# Editing a minibinder against the UmuC domain of DNA polymerase IV

Target, the UmuC domain of Carboxydothermus hydrogenoformans DNA polymerase IV: IIHVDMDAFFAAVEQRDNPELKGKPVIVGGVPGERGVVAAASYEARKFGVRSAMSLWEAARLCPHGIFIPGNHKKYQEVSEKIFRIFREYTPLVEPVSLDEAYLDVTGSQKLFGPGAEIGKKIKKRIFEETELTASVGVAPNKFLAKLASEVNKPDGFCEVREDNVLDFLAPLPVEMLWGVG

Starting minibinder: QTRMEKLEERARGYLFVLEQLIEGGEDLDFLERLYRRIERFIKEKGIEDKDVQERLEQLRQALEELRKENQ

Co-folded model of the target and the binder:
């Protein structure tokens, strides 16, 4: 199983499309003072404690100089379609989780494309080449471990977990991270 | 937090992961190997916490039942 999760997807798209936003705290989901929640926060904004699902007023309190963008779902959907097209080049067994996240079962693809870890690296490279966006990739025997593996080296991360090293993989992780997948 | 309390928290994390993998219907031989490694960690670190021991025993029983169903 390969888990692919785009890095700060909505915010990354906005930073790609407007270079003046690169390196700045970008918060997608609405404008300050409105009802609503953070849909995505750039890594610059996360340094101030801004997180997805946080209220826009709390995000504005934590990051008063943040750039708030209402977002454009149609634009994000178009980028997502490119990414999912890449996935389907490597396997027909694609399980979407959201616009920016999927599980890929590549067991039947390894004769053509190599080991799962190599397929994961190819997908990561293809996404960047075709969209200018980074993704974090986890490769593991199952969905739970693949998702956890994709999270440990975010952003722009890669991690493989094998059956024979599961506890070695888990040992250095904060226990809070273990709870967060389930 | 004491060294033992940190080890107990780590053990609870491992048990949680195994519980999730059992619910996910993972390969039984793999689950049993993982159980034995977690059991060894708990034993070698001297973890005697009641909750940890009860969850470990519950997982042993769950895996035993899954093995019966596959026979």

The site is a largely hydrophobic patch that includes target F144, L145, V166, L167, L170, L178 and W179, bordered by loops carrying N142, E163 and D164. The binder meets it with two helices and their connecting loop. Its first helix presents residues such as R10, Y14, F16, V17 and L21, its loop presents E26, and its second helix presents F30, R33, L34, R37 and I38.

All structures and binding changes here are computed, not measured. Each candidate is made from, and compared with, the current lead, meaning the best design so far.

## 1. Y14->V

The opening edit, Y14->V, gives what is predicted to be a worse binder. In the starting design, binder Y14 lays its ring against target L167 and L170. Valine is hydrophobic but much shorter, so it may cover these leucines less well. The candidate cannot be placed reliably on the target, leaving its contacts unknown, and Y14 stays.

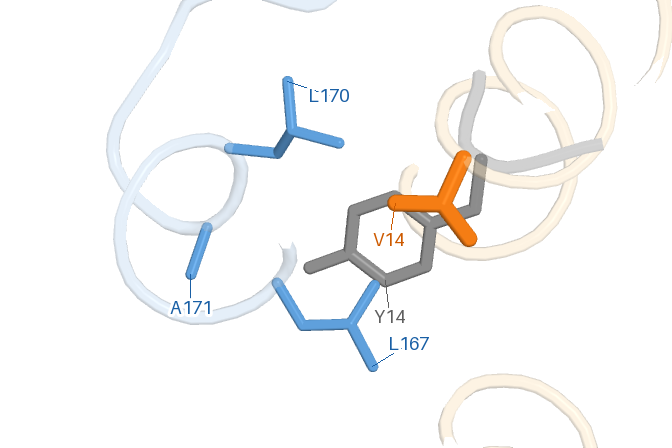
Y14->V beside target L167, L170 and A171, with the old side chain in gray, the new one in orange and target residues in blue. These views use one predicted model apiece and draw its polar contacts as dashes; the discussion ignores those that don't recur across predictions.

## 2. R33->M

In this candidate, R33->M leaves the binder's predicted grip on the target about the same. Binder R33 forms a salt bridge with target E163, whereas the uncharged methionine only grazes that residue. The charge pair therefore seems dispensable here, perhaps because water competes for both partners. The edit is not kept.

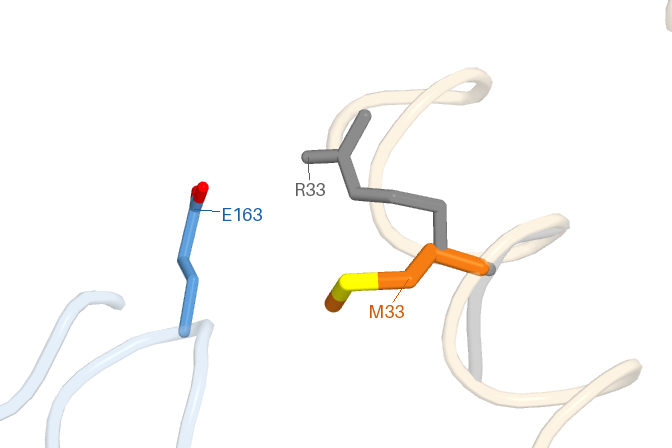
R33->M beside target E163.

## 3. E9->G and V17->M

Computationally, the binder carrying E9->G and V17->M binds less favorably than the current lead. Binder E9 touches target V175 and lies near the like charge of E176, while binder V17 nestles among target F144, L170 and L178. No dependable complex emerges for the candidate. Glycine may weaken the helix, or methionine may crowd the hydrophobic patch, but the two effects cannot be separated. Both edits are dropped.

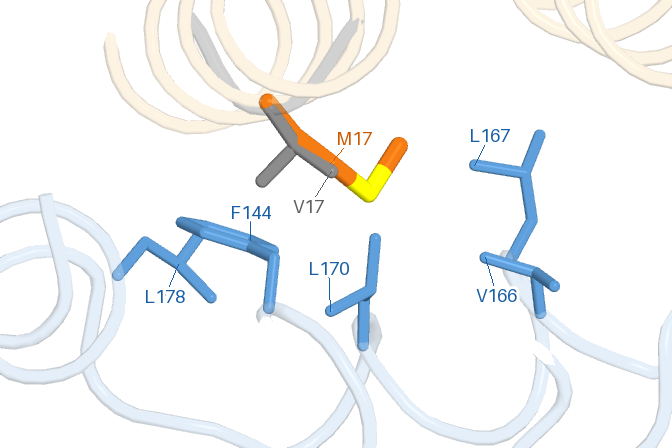
V17->M, overlaid on the earlier design's pose, with target F144, V166, L167, L170 and L178.

## 4. E26->T

The binder is changed by E26->T, with no net effect expected on binding. Binder E26 rests against target N142 from the connecting loop, and the shorter threonine hardly reaches it. Meanwhile binder L21 picks up contact with target L145, so a small loss and a small gain may cancel. The current lead keeps E26.

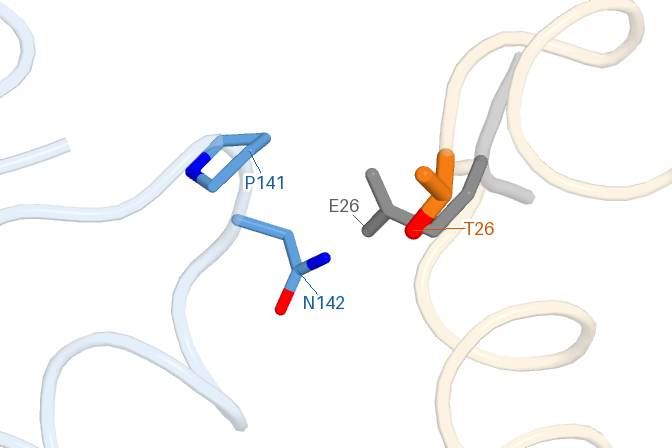
E26->T beside target P141 and N142.

## 5. L21->A and E26->Q

Set against the current lead, the candidate with L21->A and E26->Q is predicted to bind more weakly. Binder L21 normally leans on target F144, and binder E26 on target N142. Alanine removes most of a hydrophobic side chain, and glutamine removes a charge while keeping a similar shape. Either could matter, and the candidate's placement is too uncertain to say more. Neither is kept.

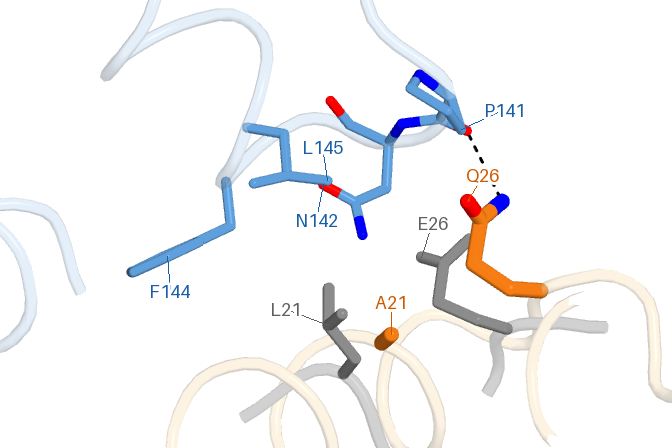
E26->Q and L21->A with target P141, N142, F144 and L145.

## 6. R10->Y and I38->S

With one edit in each helix, R10->Y and I38->S, the prediction is a poorer binder. Binder R10 hydrogen bonds to the backbone of target L170, A171 and L173, an arrangement that tyrosine is unlikely to reproduce. Binder I38 touches target L167, for which a small polar serine is a less natural partner. Without a trustworthy model of the complex, both explanations remain guesses. The starting design stays in the lead.

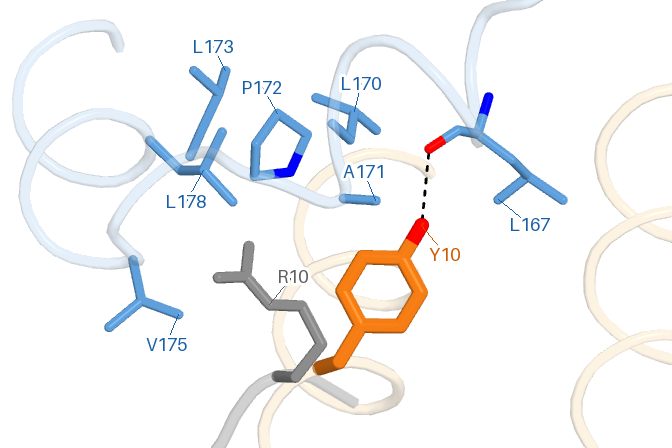
R10->Y with target L167, L170, A171, P172, L173, V175 and L178.

## 7. L21->M

Here, L21->M makes the binder stickier toward the target in the prediction. Binder L21 touches target F144, while methionine reaches both F144 and L145. Its longer, unbranched chain plausibly follows this hydrophobic surface better.

The interface also shifts elsewhere. Binder E26 gains a hydrogen bond to the backbone of target F144, and binder F30 trades target V166 for P141 and L145. Binder E9 and L34 lose touch with target V175 and L167, respectively. This candidate becomes the current lead.

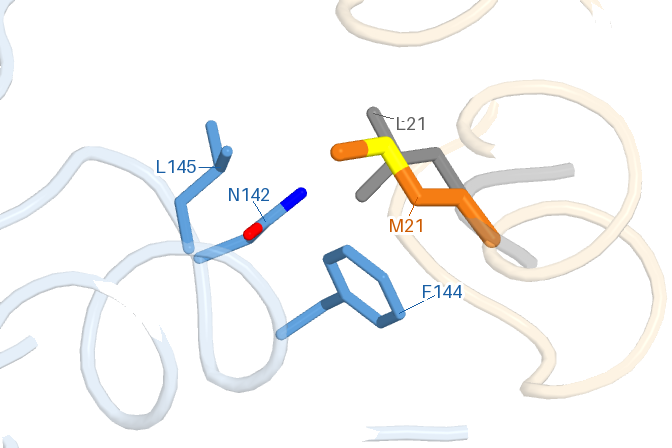
L21->M beside target N142, F144 and L145.

## 8. R10->K and E26->R

In the computation, the binder carrying R10->K and E26->R compares very unfavorably with the current lead. In that lead, binder R10 touches target A171, and binder E26 meets target N142 while hydrogen bonding to the F144 backbone. Reversing the loop's charge is chemically the more drastic edit, but neither is tested alone and no clear binding mode emerges. Both are discarded.

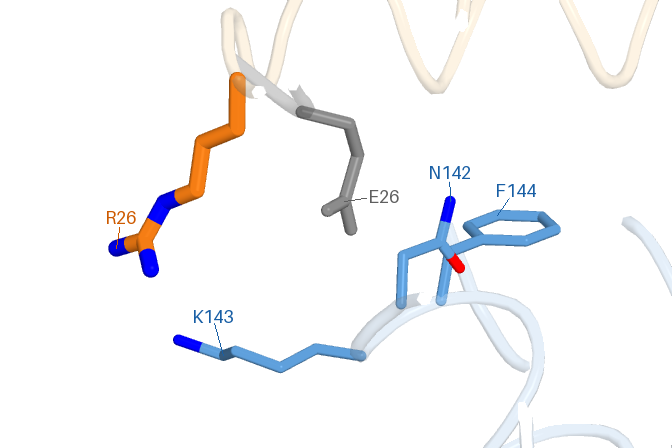
E26->R, overlaid on the earlier design's pose, with target N142, K143 and F144.

## 9. Y14->W and V17->K

The binder is changed by Y14->W and V17->K, and a severe impairment of predicted binding follows. Binder Y14 now hydrogen bonds to the backbone of target L167 and lies against L167, L170 and A171. Binder V17 faces target F144, L170 and L178. Burying a lysine charge there would probably be costly, and tryptophan may not fit where tyrosine does. The new contacts cannot be assigned reliably, and neither edit is kept.

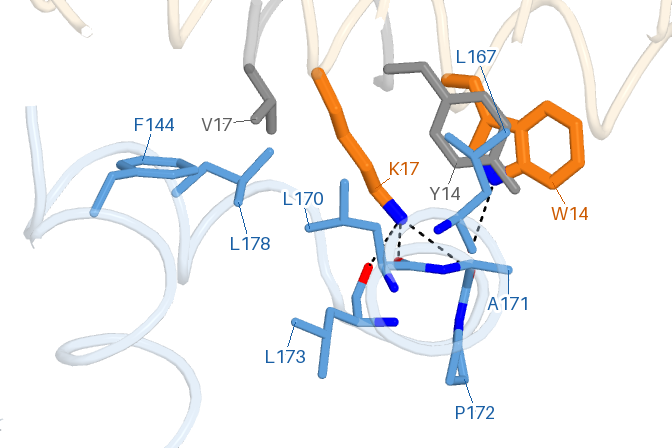
V17->K and Y14->W with target F144, L167, L170, A171, P172, L173 and L178.

## 10. Y14->V

On the lead that carries M21, Y14->V is expected to give a worse binder. This time the contacts can be read: valine still touches target L167 and L170, but loses A171 and the hydrogen bond to the L167 backbone. Hydrophobic character alone seems insufficient here, with tyrosine's reach and hydroxyl group both likely to help. Y14 stays.

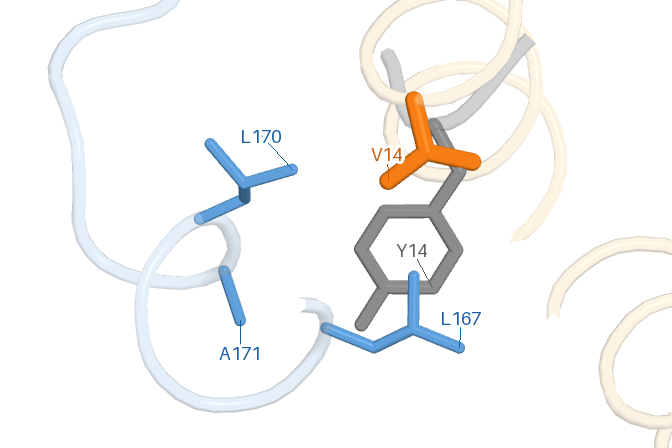
Y14->V with target L167, L170 and A171.

## 11. Q20->T

In this candidate, Q20->T leaves the modelled binder about as sticky as before. Both glutamine and threonine at binder position 20 rest against target F144. The contact survives a shorter, branched side chain, which suggests some freedom of shape here. The current lead retains Q20.

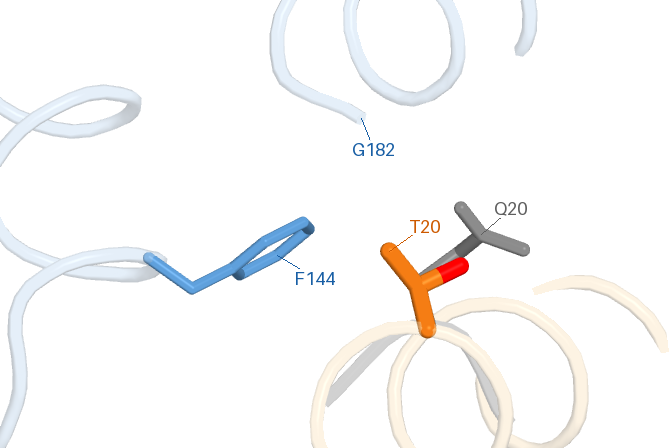
Q20->T beside target F144 and G182.

## 12. R33->H

Computationally, the binder carrying R33->H binds far less favorably than the current lead. The edit removes the arginine that pairs with target E163, and the candidate finds no convincing position on the target. Losing the salt bridge is an incomplete explanation, since methionine is tolerated in the starting design. Histidine's ring or the altered lead may matter, but the contacts do not settle it. R33 stays.

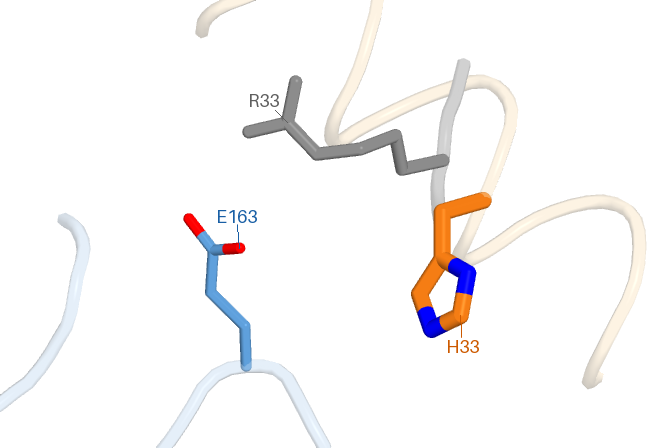
R33->H beside target E163.

## 13. R37->A

For the R37->A candidate versus the current lead, the prediction is much weaker binding. Binder R37, on the second helix, only brushes target E163, D164 and L167 in this lead, and the alanine version yields no reliable complex. Such light contacts do not explain so large a loss, although a positive charge near the target's acidic loop might help at a distance. The edit is dropped.

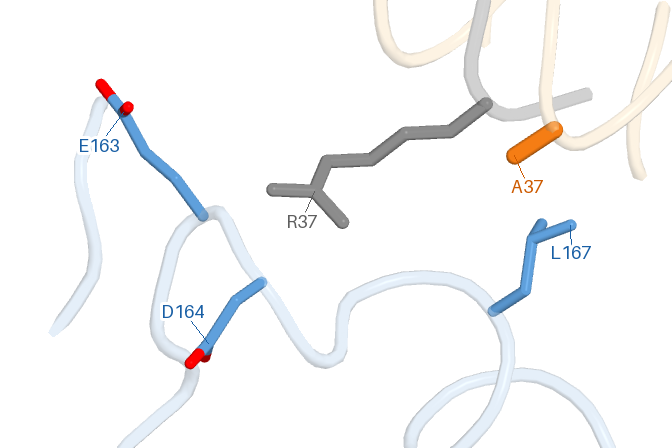
R37->A with target E163, D164 and L167.

## 14. G13->K

An edit within the first helix, G13->K, gives a better binder by prediction. Binder G13, having no side chain, scarcely meets target L178. Lysine runs along L178 and hydrogen bonds to the backbone of target L170, A171 and L173. It seems well suited, with a hydrocarbon stem for the leucine and a charged tip for the backbone carbonyls.

These are the same target residues that binder R10 bonds to in the starting design, and R10 now loses its remaining contact with target A171. K13 joins M21 in the current lead.

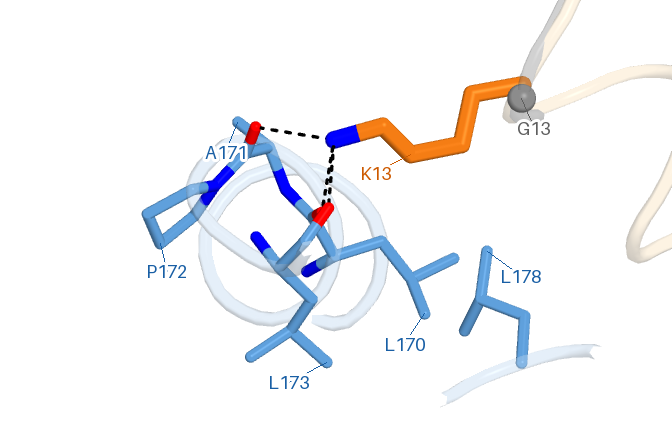
G13->K with target L170, A171, P172, L173 and L178.

## 15. Y14->R

Here, Y14->R sharply loosens the binder's predicted hold. Arginine keeps contact with target L167, but loses tyrosine's hydrogen bond to that backbone and its contact with target L170. A flexible, charged side chain is probably a poor cover for these leucines.

Elsewhere, binder E26 and R37 gain hydrogen bonds to the backbone of target K143 and E163, respectively. Binder L34 moves from target V166 to L167, and binder R33 no longer presses against target E163. These shifts evidently do not compensate, and Y14 stays.

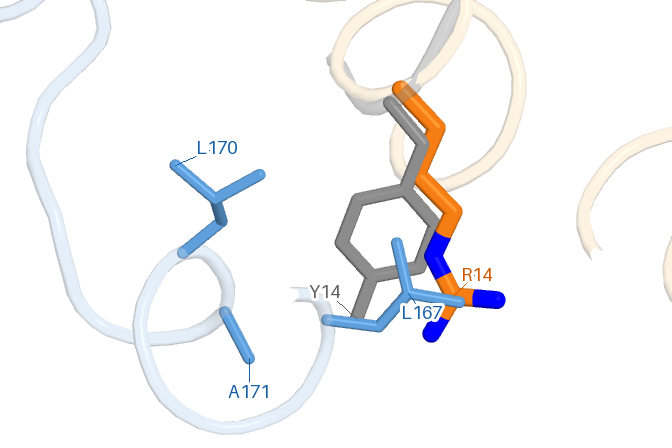
Y14->R beside target L167, L170 and A171.

## 16. V17->A and F41->W

As modelled, the binder carrying V17->A and F41->W binds more favorably than the current lead. Alanine at binder position 17 keeps contact with target F144 but gives up L170 and L178. On the second helix, W41 settles against target L167, which F41 only skims. Binder R10 and K13 also gain contact with target A171, and binder E26 hydrogen bonds to the backbone of target K143.

The larger ring may cover L167 better, and the smaller alanine may let the first helix sit closer. Neither edit can be credited alone, and both pass into the current lead.

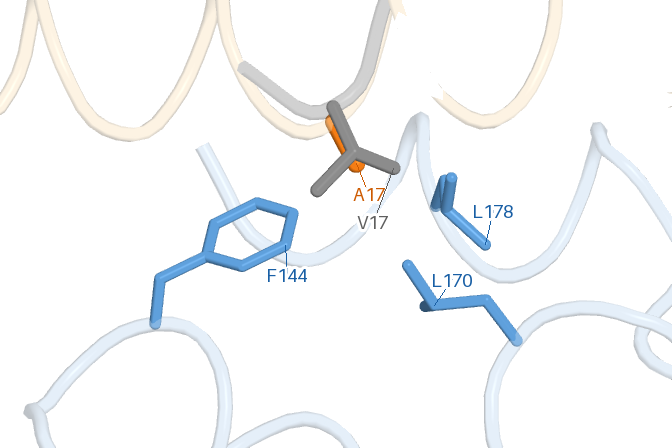
V17->A with target F144, L170 and L178.

## 17. K13->H

The binder is changed by K13->H, and computed binding suffers heavily. Histidine retains hydrogen bonds to the backbone of target L170 and L173 and still touches L178, but loses both the bond and the packing with A171. New contacts, from histidine to target V175 and from binder A17 to target L170, do not make up the difference. A shorter, mostly neutral side chain probably serves these carbonyls less well than lysine, which stays.

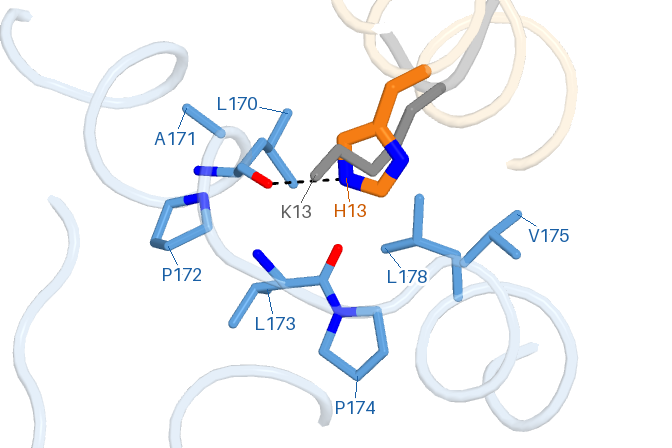
K13->H with target L170, A171, P172, L173, P174, V175 and L178.

## 18. R37->A

Set against the current lead, the R37->A candidate is predicted to bind about equally well. Binder R37 makes only glancing contact with target E163, D164 and L167, and alanine just brushes L167. The same edit is very damaging in candidate 13, so the edits adopted since may have made the interface less dependent on this arginine. An edit's effect can depend on the design that receives it. With no gain, R37 stays.

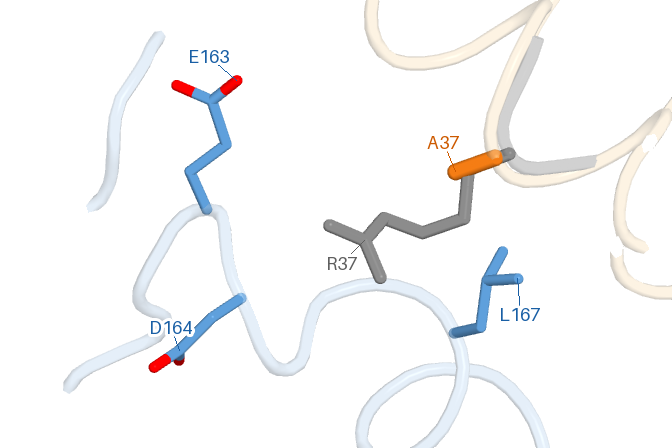
R37->A beside target E163, D164 and L167.

## The final design

The best design is candidate 16, which carries G13->K, V17->A, L21->M and F41->W. It is predicted to bind far better than the starting design, and its interface is modelled with confidence.

Final sequence: QTRMEKLEERARKYLFALEQMIEGGEDLDFLERLYRRIERWIKEKGIEDKDVQERLEQLRQALEELRKENQ

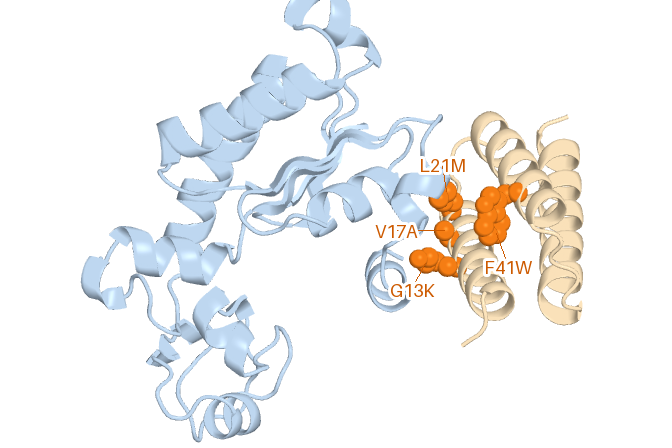
The whole final complex, with the target in pale blue, the binder in pale orange and side chains that differ from the start as orange spheres.

## What this target wants from a binder

The predictions favor hydrophobic coverage combined with hydrogen bonds to the target's backbone. On the binder's first helix, that means lysine at 13 for the backbone of target L170, A171 and L173, tyrosine at 14 over target L167 and L170, and flexible methionine at 21 across target F144 and L145. A small nonpolar residue at binder position 17 is favored together with tryptophan at 41, which lies against target L167.

In the final model, binder E26 bonds to the backbone of target K143 and F144, and binder R33 pairs with target E163. Binder F16, F30, L34 and I38 add hydrophobic contact, though none is tested alone.

The predictions disfavor histidine at binder positions 13 and 33, and valine or arginine at 14. Long or charged residues at 17, alanine at 21 and arginine at 26 are also suspect, though only from paired edits. Threonine is tolerated at binder position 20, while removing binder R37 is tolerated in the final design but costly in an earlier one.